Designing a minibinder for ribosomal protein L30e

How can a small protein cover exposed nonpolar side chains while also satisfying the positive charges and backbone groups beside them? Burying a greasy surface is generally favorable, but polar groups that lose their water need new partners. This is the problem posed by a site on the 50S ribosomal protein L30e of Candidatus Sysuiplasma superficiale.

The target sequence is: MSMDIEGAIKLAVADGKVVMGERSVERCLQKKKAKAVVYASNAPAAAHYSRLRSVRTYRYSGGSVELGAACGKPFSVSVVAITDDSSAQLLGE

The starting binder, 66 residues long, is: MSITLKDIVDYMYDNNILENFDVKTATDDDMYDLLNFVISQISDDEDVIEAAKKEFKDELRDYLSQ

The two are predicted to dock like this:
Amino acid sequence: MSMDIEGAIKLAVADGKVVMGERSVERCLQKKKAKAVVYASNAPAAAHYSRLRSVRTYRYSGGSVELGAACGKPFSVSVVAITDDSSAQLLGE
Amino acid sequence: MSITLKDIVDYMYDNNILENFDVKTATDDDMYDLLNFVISQISDDEDVIEAAKKEFKDELRDYLSQ
């Protein structure tokens, strides 16, 4: 299993540690439960996520279609949050 | 307050989340995942979310299948 961003997301999804979508991620950040944020290269709010200082953010190499597929979803997902430290550490630095 | 089918459809259209979605090959789990995702982006009230999931369980597939 690769330790790249895609592989880390797949493991986090399998472990139930991923929150998907802009509103869901916003709620997670407001509650300070997001340990990392991963956004699609074409995410409408990419500039916002790239400037966050309260949490590490990662730009996914694919667009929202590819990020959705990484999450095991047949629809586009532009942003996800990872909710525990162990899963977030798999993304690296 | 309640979620309508229009709310769900408007979200999907406005956010282009179905660009790669094929309703003809979508499983019941795929439809359930889509519905849950969209409702969660519209509301953060668990009672509203659960009510909408029950109400639109079959309606979303019917709408997309026209």

All structures and binding outcomes here are computational estimates, and none has been measured. Each variant makes one edit to the best design so far, and the edit is carried forward only if the prediction improves.

What does Q41→W do in the binder's second helix? Predicted affinity is lower. The glutamine hydrogen-bonds to the backbone of target M20, E22 and R23, and to S24, whereas tryptophan only rests against E22 and R23. Binder I42 and D44 also lose their bonds to target R23. A bulky ring seems a poor substitute for an amide that both donates and accepts hydrogen bonds.

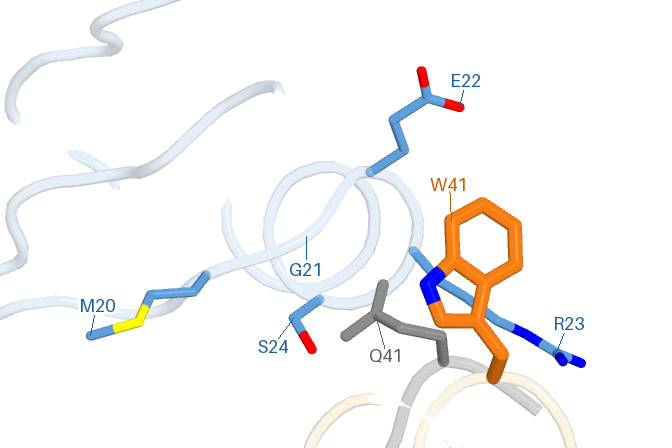
Q41→W is shown with the old side chain in gray, the new one in orange and target M20 through S24 in blue. In every panel, a dashed line is a polar contact in that particular model; the description keeps to bonds found in a majority of the models.

How does F37→A, in the same helix, fare? It comes out behind in the prediction. Phenylalanine lies across target M20, G21 and F75, while alanine reaches only F75. New contacts appear elsewhere, but the salt bridge from binder D44 to target R23 disappears, and the nonpolar patch is probably left poorly covered.

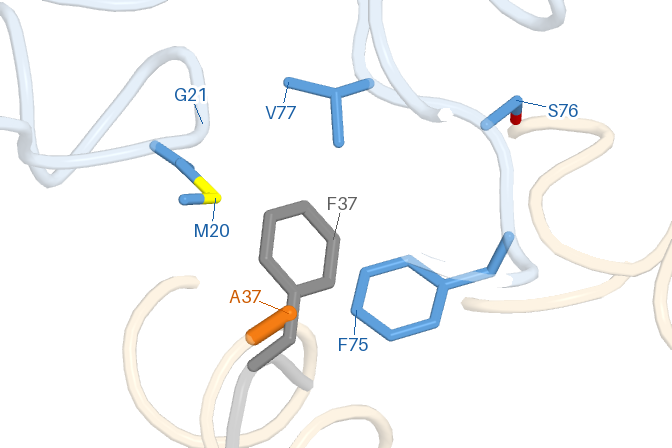
F37→A is shown with target M20, G21, F75, S76 and V77.

What about S43→G, in the loop after that helix? This variant is less likely to bind, by the model. The serine only grazes target R23 and R27, yet without it binder I42 loses its backbone hydrogen bond to R23, and binder D44 stops resting on R27. Glycine's flexibility may loosen a loop that positions these neighbors.

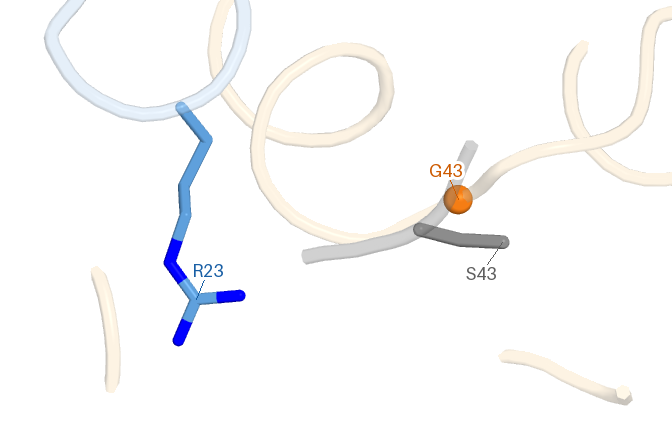
S43→G appears beside target R23.

Does I17→V, in an earlier binder loop, change anything? Predicted affinity is higher, and the edit is kept. Valine preserves the backbone-to-backbone hydrogen bond with target S76 and adds contact with F75. Elsewhere, the backbone of binder N16 bonds to target S76, binder F37 reaches target V77, and binder Q41 bonds to the backbone of target S24. The smaller branched side chain may let the surfaces settle closer.

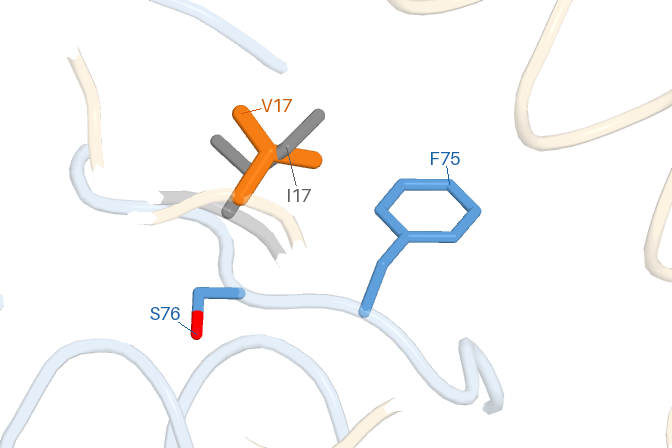
I17→V is drawn with target F75 and S76.

With V17 in the binder, what does F37→W do? The variant falls behind in the prediction. Tryptophan still touches target M20, G21 and F75, and even hydrogen-bonds to the M20 backbone. However, contact with target V77 goes, as does the bond from binder Q41 to the backbone of target S24. The added hydrogen bond apparently cannot make up for the altered fit.

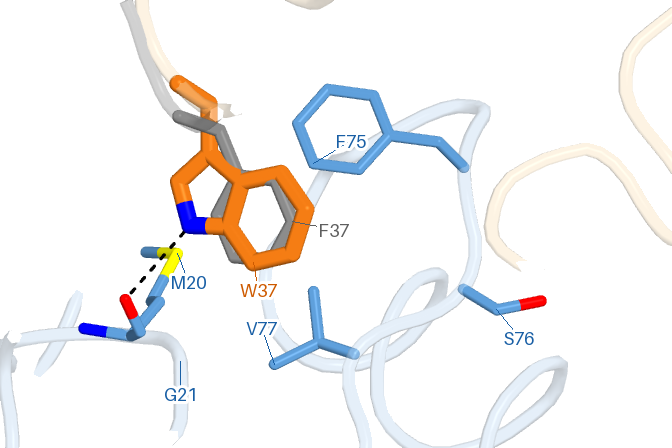
F37→W appears among target M20, G21, F75, S76 and V77.

How does the binder's second helix take D33→E? Predicted affinity drops. Both acids form a salt bridge with target K73, but only aspartate also nestles against K73 and F75. The backbone bond from binder S43 to target R27 is lost too. Since the charge is unchanged, side-chain length is the likely cause.

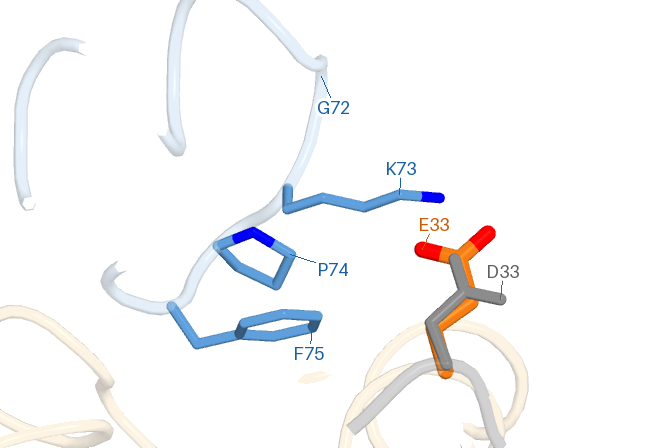
D33→E is shown with target G72 through F75.

What follows from F21→Q in a binder loop? By the model, binding is far less likely. The ring sits against target P74, a common pairing of aromatic and proline. Glutamine instead touches target F75 and hydrogen-bonds to S76, while binder N20, D33 and I42 lose contacts. The ring may help seat the wider interface.

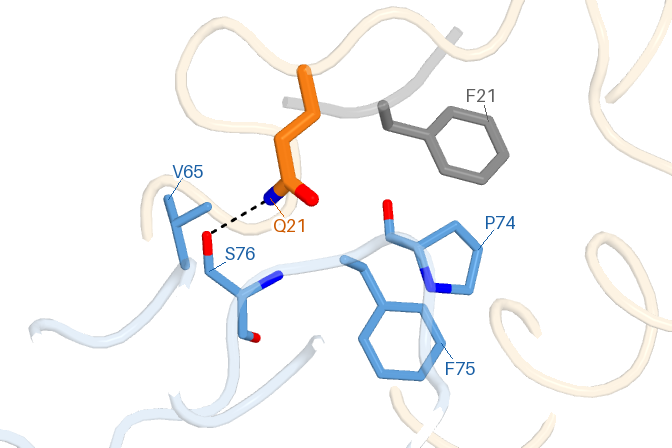
F21→Q is drawn with target V65, P74, F75 and S76.

And D44→E, in the loop after the binder's second helix? It comes out behind in the prediction. Aspartate forms salt bridges with target R23 and R27, but glutamate merely leans on R27. The backbone bonds from binder I42 and S43 to those arginines also vanish, suggesting that the extra methylene disturbs a closely spaced polar network.

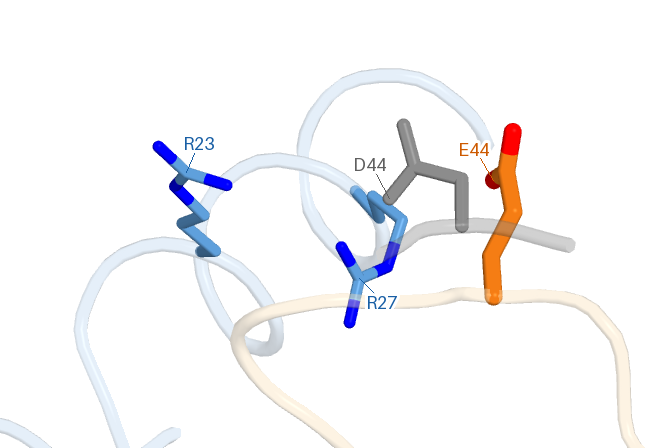
D44→E appears with target R23 and R27.

Where does F37→I leave the design? Its predicted affinity is far lower. Isoleucine keeps contact with target M20 and F75 but misses G21 and V77, and binder N16, Q41 and I42 lose hydrogen bonds. Being nonpolar seems insufficient here, as a branched chain cannot reproduce the flat face of a phenyl ring.

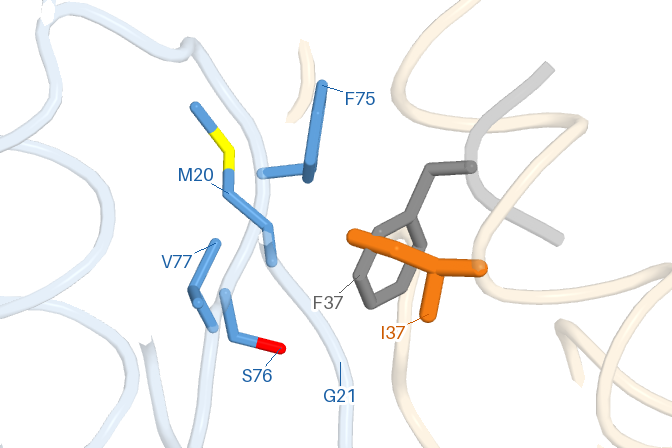
F37→I is shown among target M20, G21, F75, S76 and V77.

What is the effect of Q41→N? The variant is more likely to bind, by the model, and becomes the best design so far. Asparagine gives up the bond to the backbone of target E22 but keeps those to M20, R23 and S24, and now lies against R23 as well as G21. The backbone of binder S40 gains a bond to target S24. Unlike tryptophan, the shorter amide preserves the polar chemistry, and it may draw the helix closer.

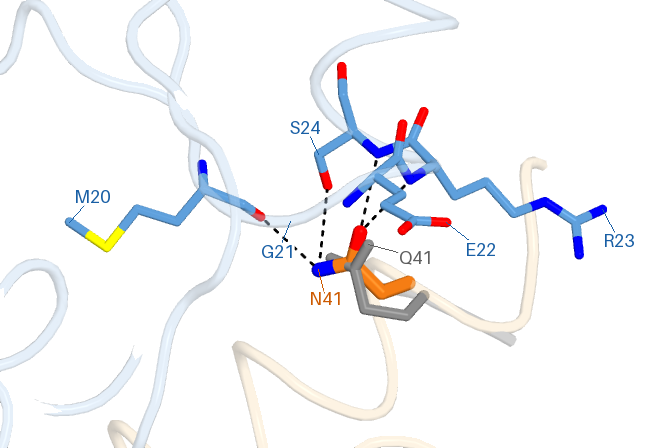
Q41→N is drawn beside target M20 through S24.

With V17 and N41 in the binder, does Y11→F in its first helix matter? Predicted affinity is about the same, so tyrosine stays. Neither residue makes lasting contact with the target, which probably explains why the hydroxyl counts for little.

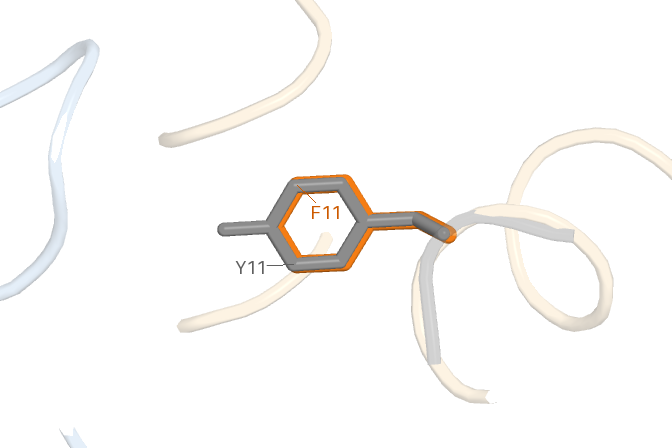
Y11→F is shown with no target residue near enough to draw.

How does F21→N compare? It lands far behind in the prediction. Asparagine loses the ring's contact with target P74 and finds no stable replacement, while binder D33 slips off target F75. As with glutamine, a polar amide seems ill suited to covering proline.

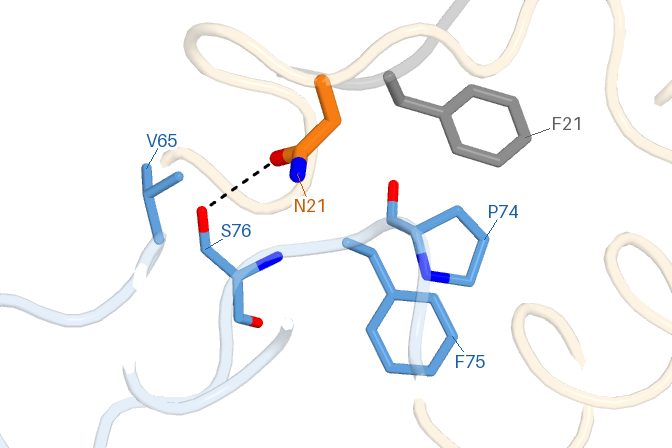
F21→N appears with target V65, P74, F75 and S76.

What does N20→L do next door in the binder loop? It lowers predicted affinity. Both side chains rest on target V65, and leucine might seem the natural partner for a valine. The contacts do not explain this result.

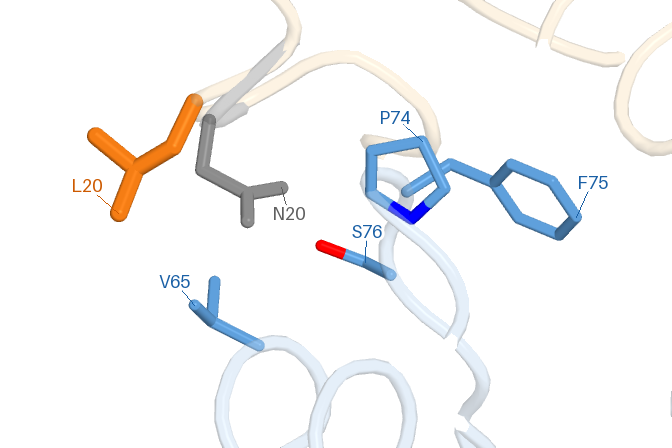
N20→L is drawn with target V65, P74, F75 and S76.

How does F21→L turn out? The design is far less likely to bind, by the model. Leucine still touches target P74, so a simple loss of contact is not the explanation. Taken with the amide variants, this suggests that the ring's shape or aromatic character is what counts.

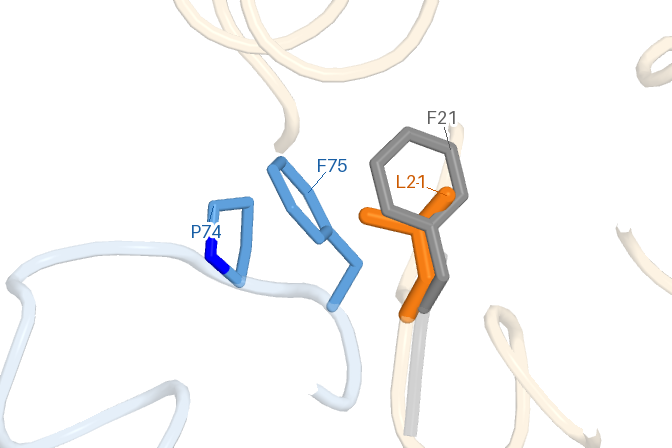
F21→L is shown beside target P74 and F75.

What happens with D30→F in the binder's second helix? Predicted affinity falls sharply. The new ring touches target P74, as aspartate does, but binder F21 loses its own contact with that proline, and binder D33 leaves target F75. The added bulk plausibly crowds out a better-placed ring.

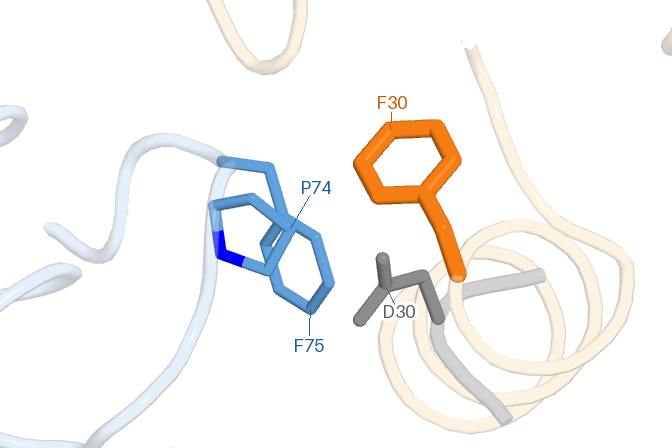
D30→F appears beside target P74 and F75.

Does the binder loop edit D45→S make a difference? It comes out about level in the prediction and is not kept. Neither side chain engages the target consistently, so this charge seems dispensable despite sitting next to binder D44.

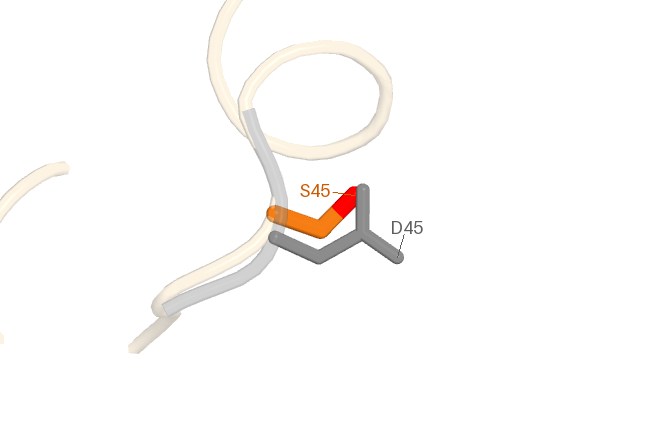
D45→S is shown with no target residue close enough to include.

What comes of L34→W in the binder's second helix? Binding is much less likely, by the model. Leucine sits against target F75, whereas the tryptophan variant yields no reliable arrangement of the complex. The large ring may not fit, but its contacts cannot be read with confidence.

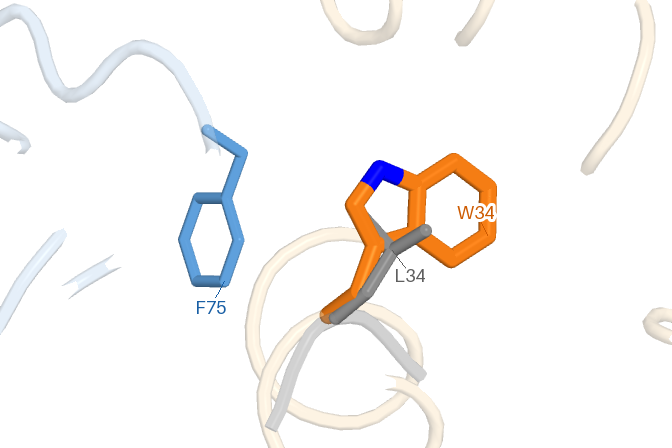
L34→W is drawn with target F75.

How does D44→E behave now that the binder carries N41? It comes out far behind in the prediction. Glutamate forms salt bridges with target R27 and K31, abandoning aspartate's bridge to R23. Binder N41 also stops lying against target R23, and binder D33 loses its close packing with target K73 and F75. In both backgrounds glutamate forfeits the R23 bridge, and a different charged partner apparently does not compensate.

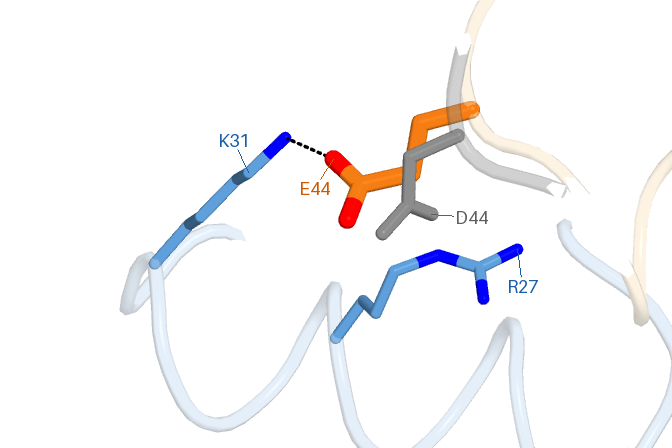
D44→E is shown with target R27 and K31, with the old binder overlaid on the new pose.

What does L34→P do? Predicted affinity is much lower. Proline still touches target F75, but binder V17 loses its backbone bond to target S76, and binder E19 and N20 part from target V65. Proline lacks the backbone NH that a helix uses, so it may distort the second helix and shift the loop carrying those residues.

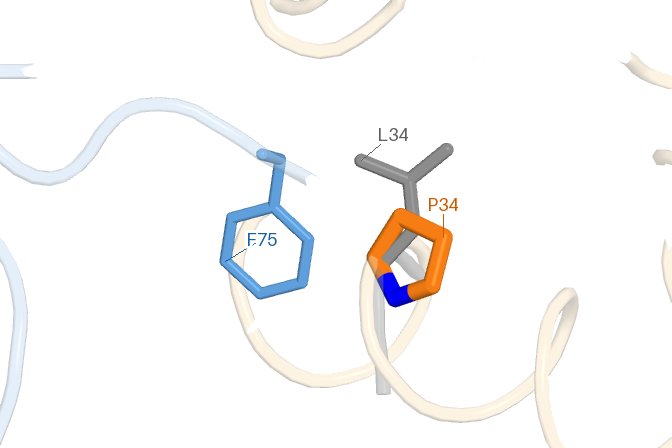
L34→P appears beside target F75.

The best design overall carries I17→V and Q41→N. It comes out far ahead of the start in the prediction, and its interface is modelled with confidence.

Its sequence is: MSITLKDIVDYMYDNNVLENFDVKTATDDDMYDLLNFVISNISDDEDVIEAAKKEFKDELRDYLSQ

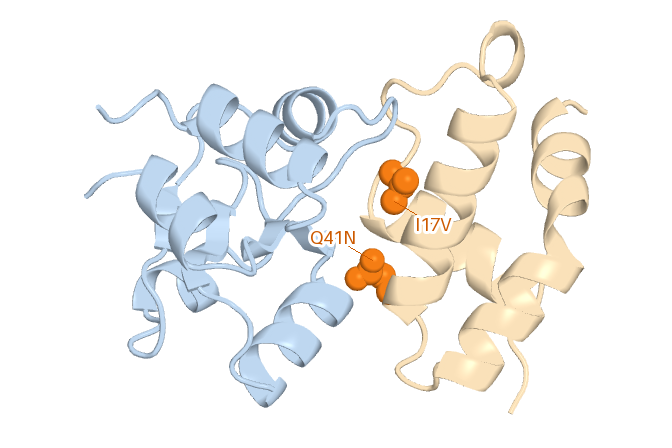
The whole final complex shows the target in pale blue, the binder in pale orange and the side chains that differ from the start as orange spheres.

The predictions favor a binder that covers this target's nonpolar surface with closely fitted side chains. That means phenylalanine at binder position 21 against target P74, phenylalanine at 37 across target M20, G21, F75 and V77, and leucine at 34 and valine at 17 against target F75, with the valine's backbone bonded to target S76.

For the polar parts, they favor short side chains: asparagine at binder position 41 for the target backbone around M20 to S24, aspartate at 33 for target K73, and aspartate at 44 for target R23 and R27. They disfavor lengthening those acids, replacing either phenyl ring, or placing large aromatics at binder positions 30, 34 or 41, as well as proline at 34, glycine at 43 and leucine at 20. In these models, the right class of side chain is seldom enough, because its length and shape must also suit the site.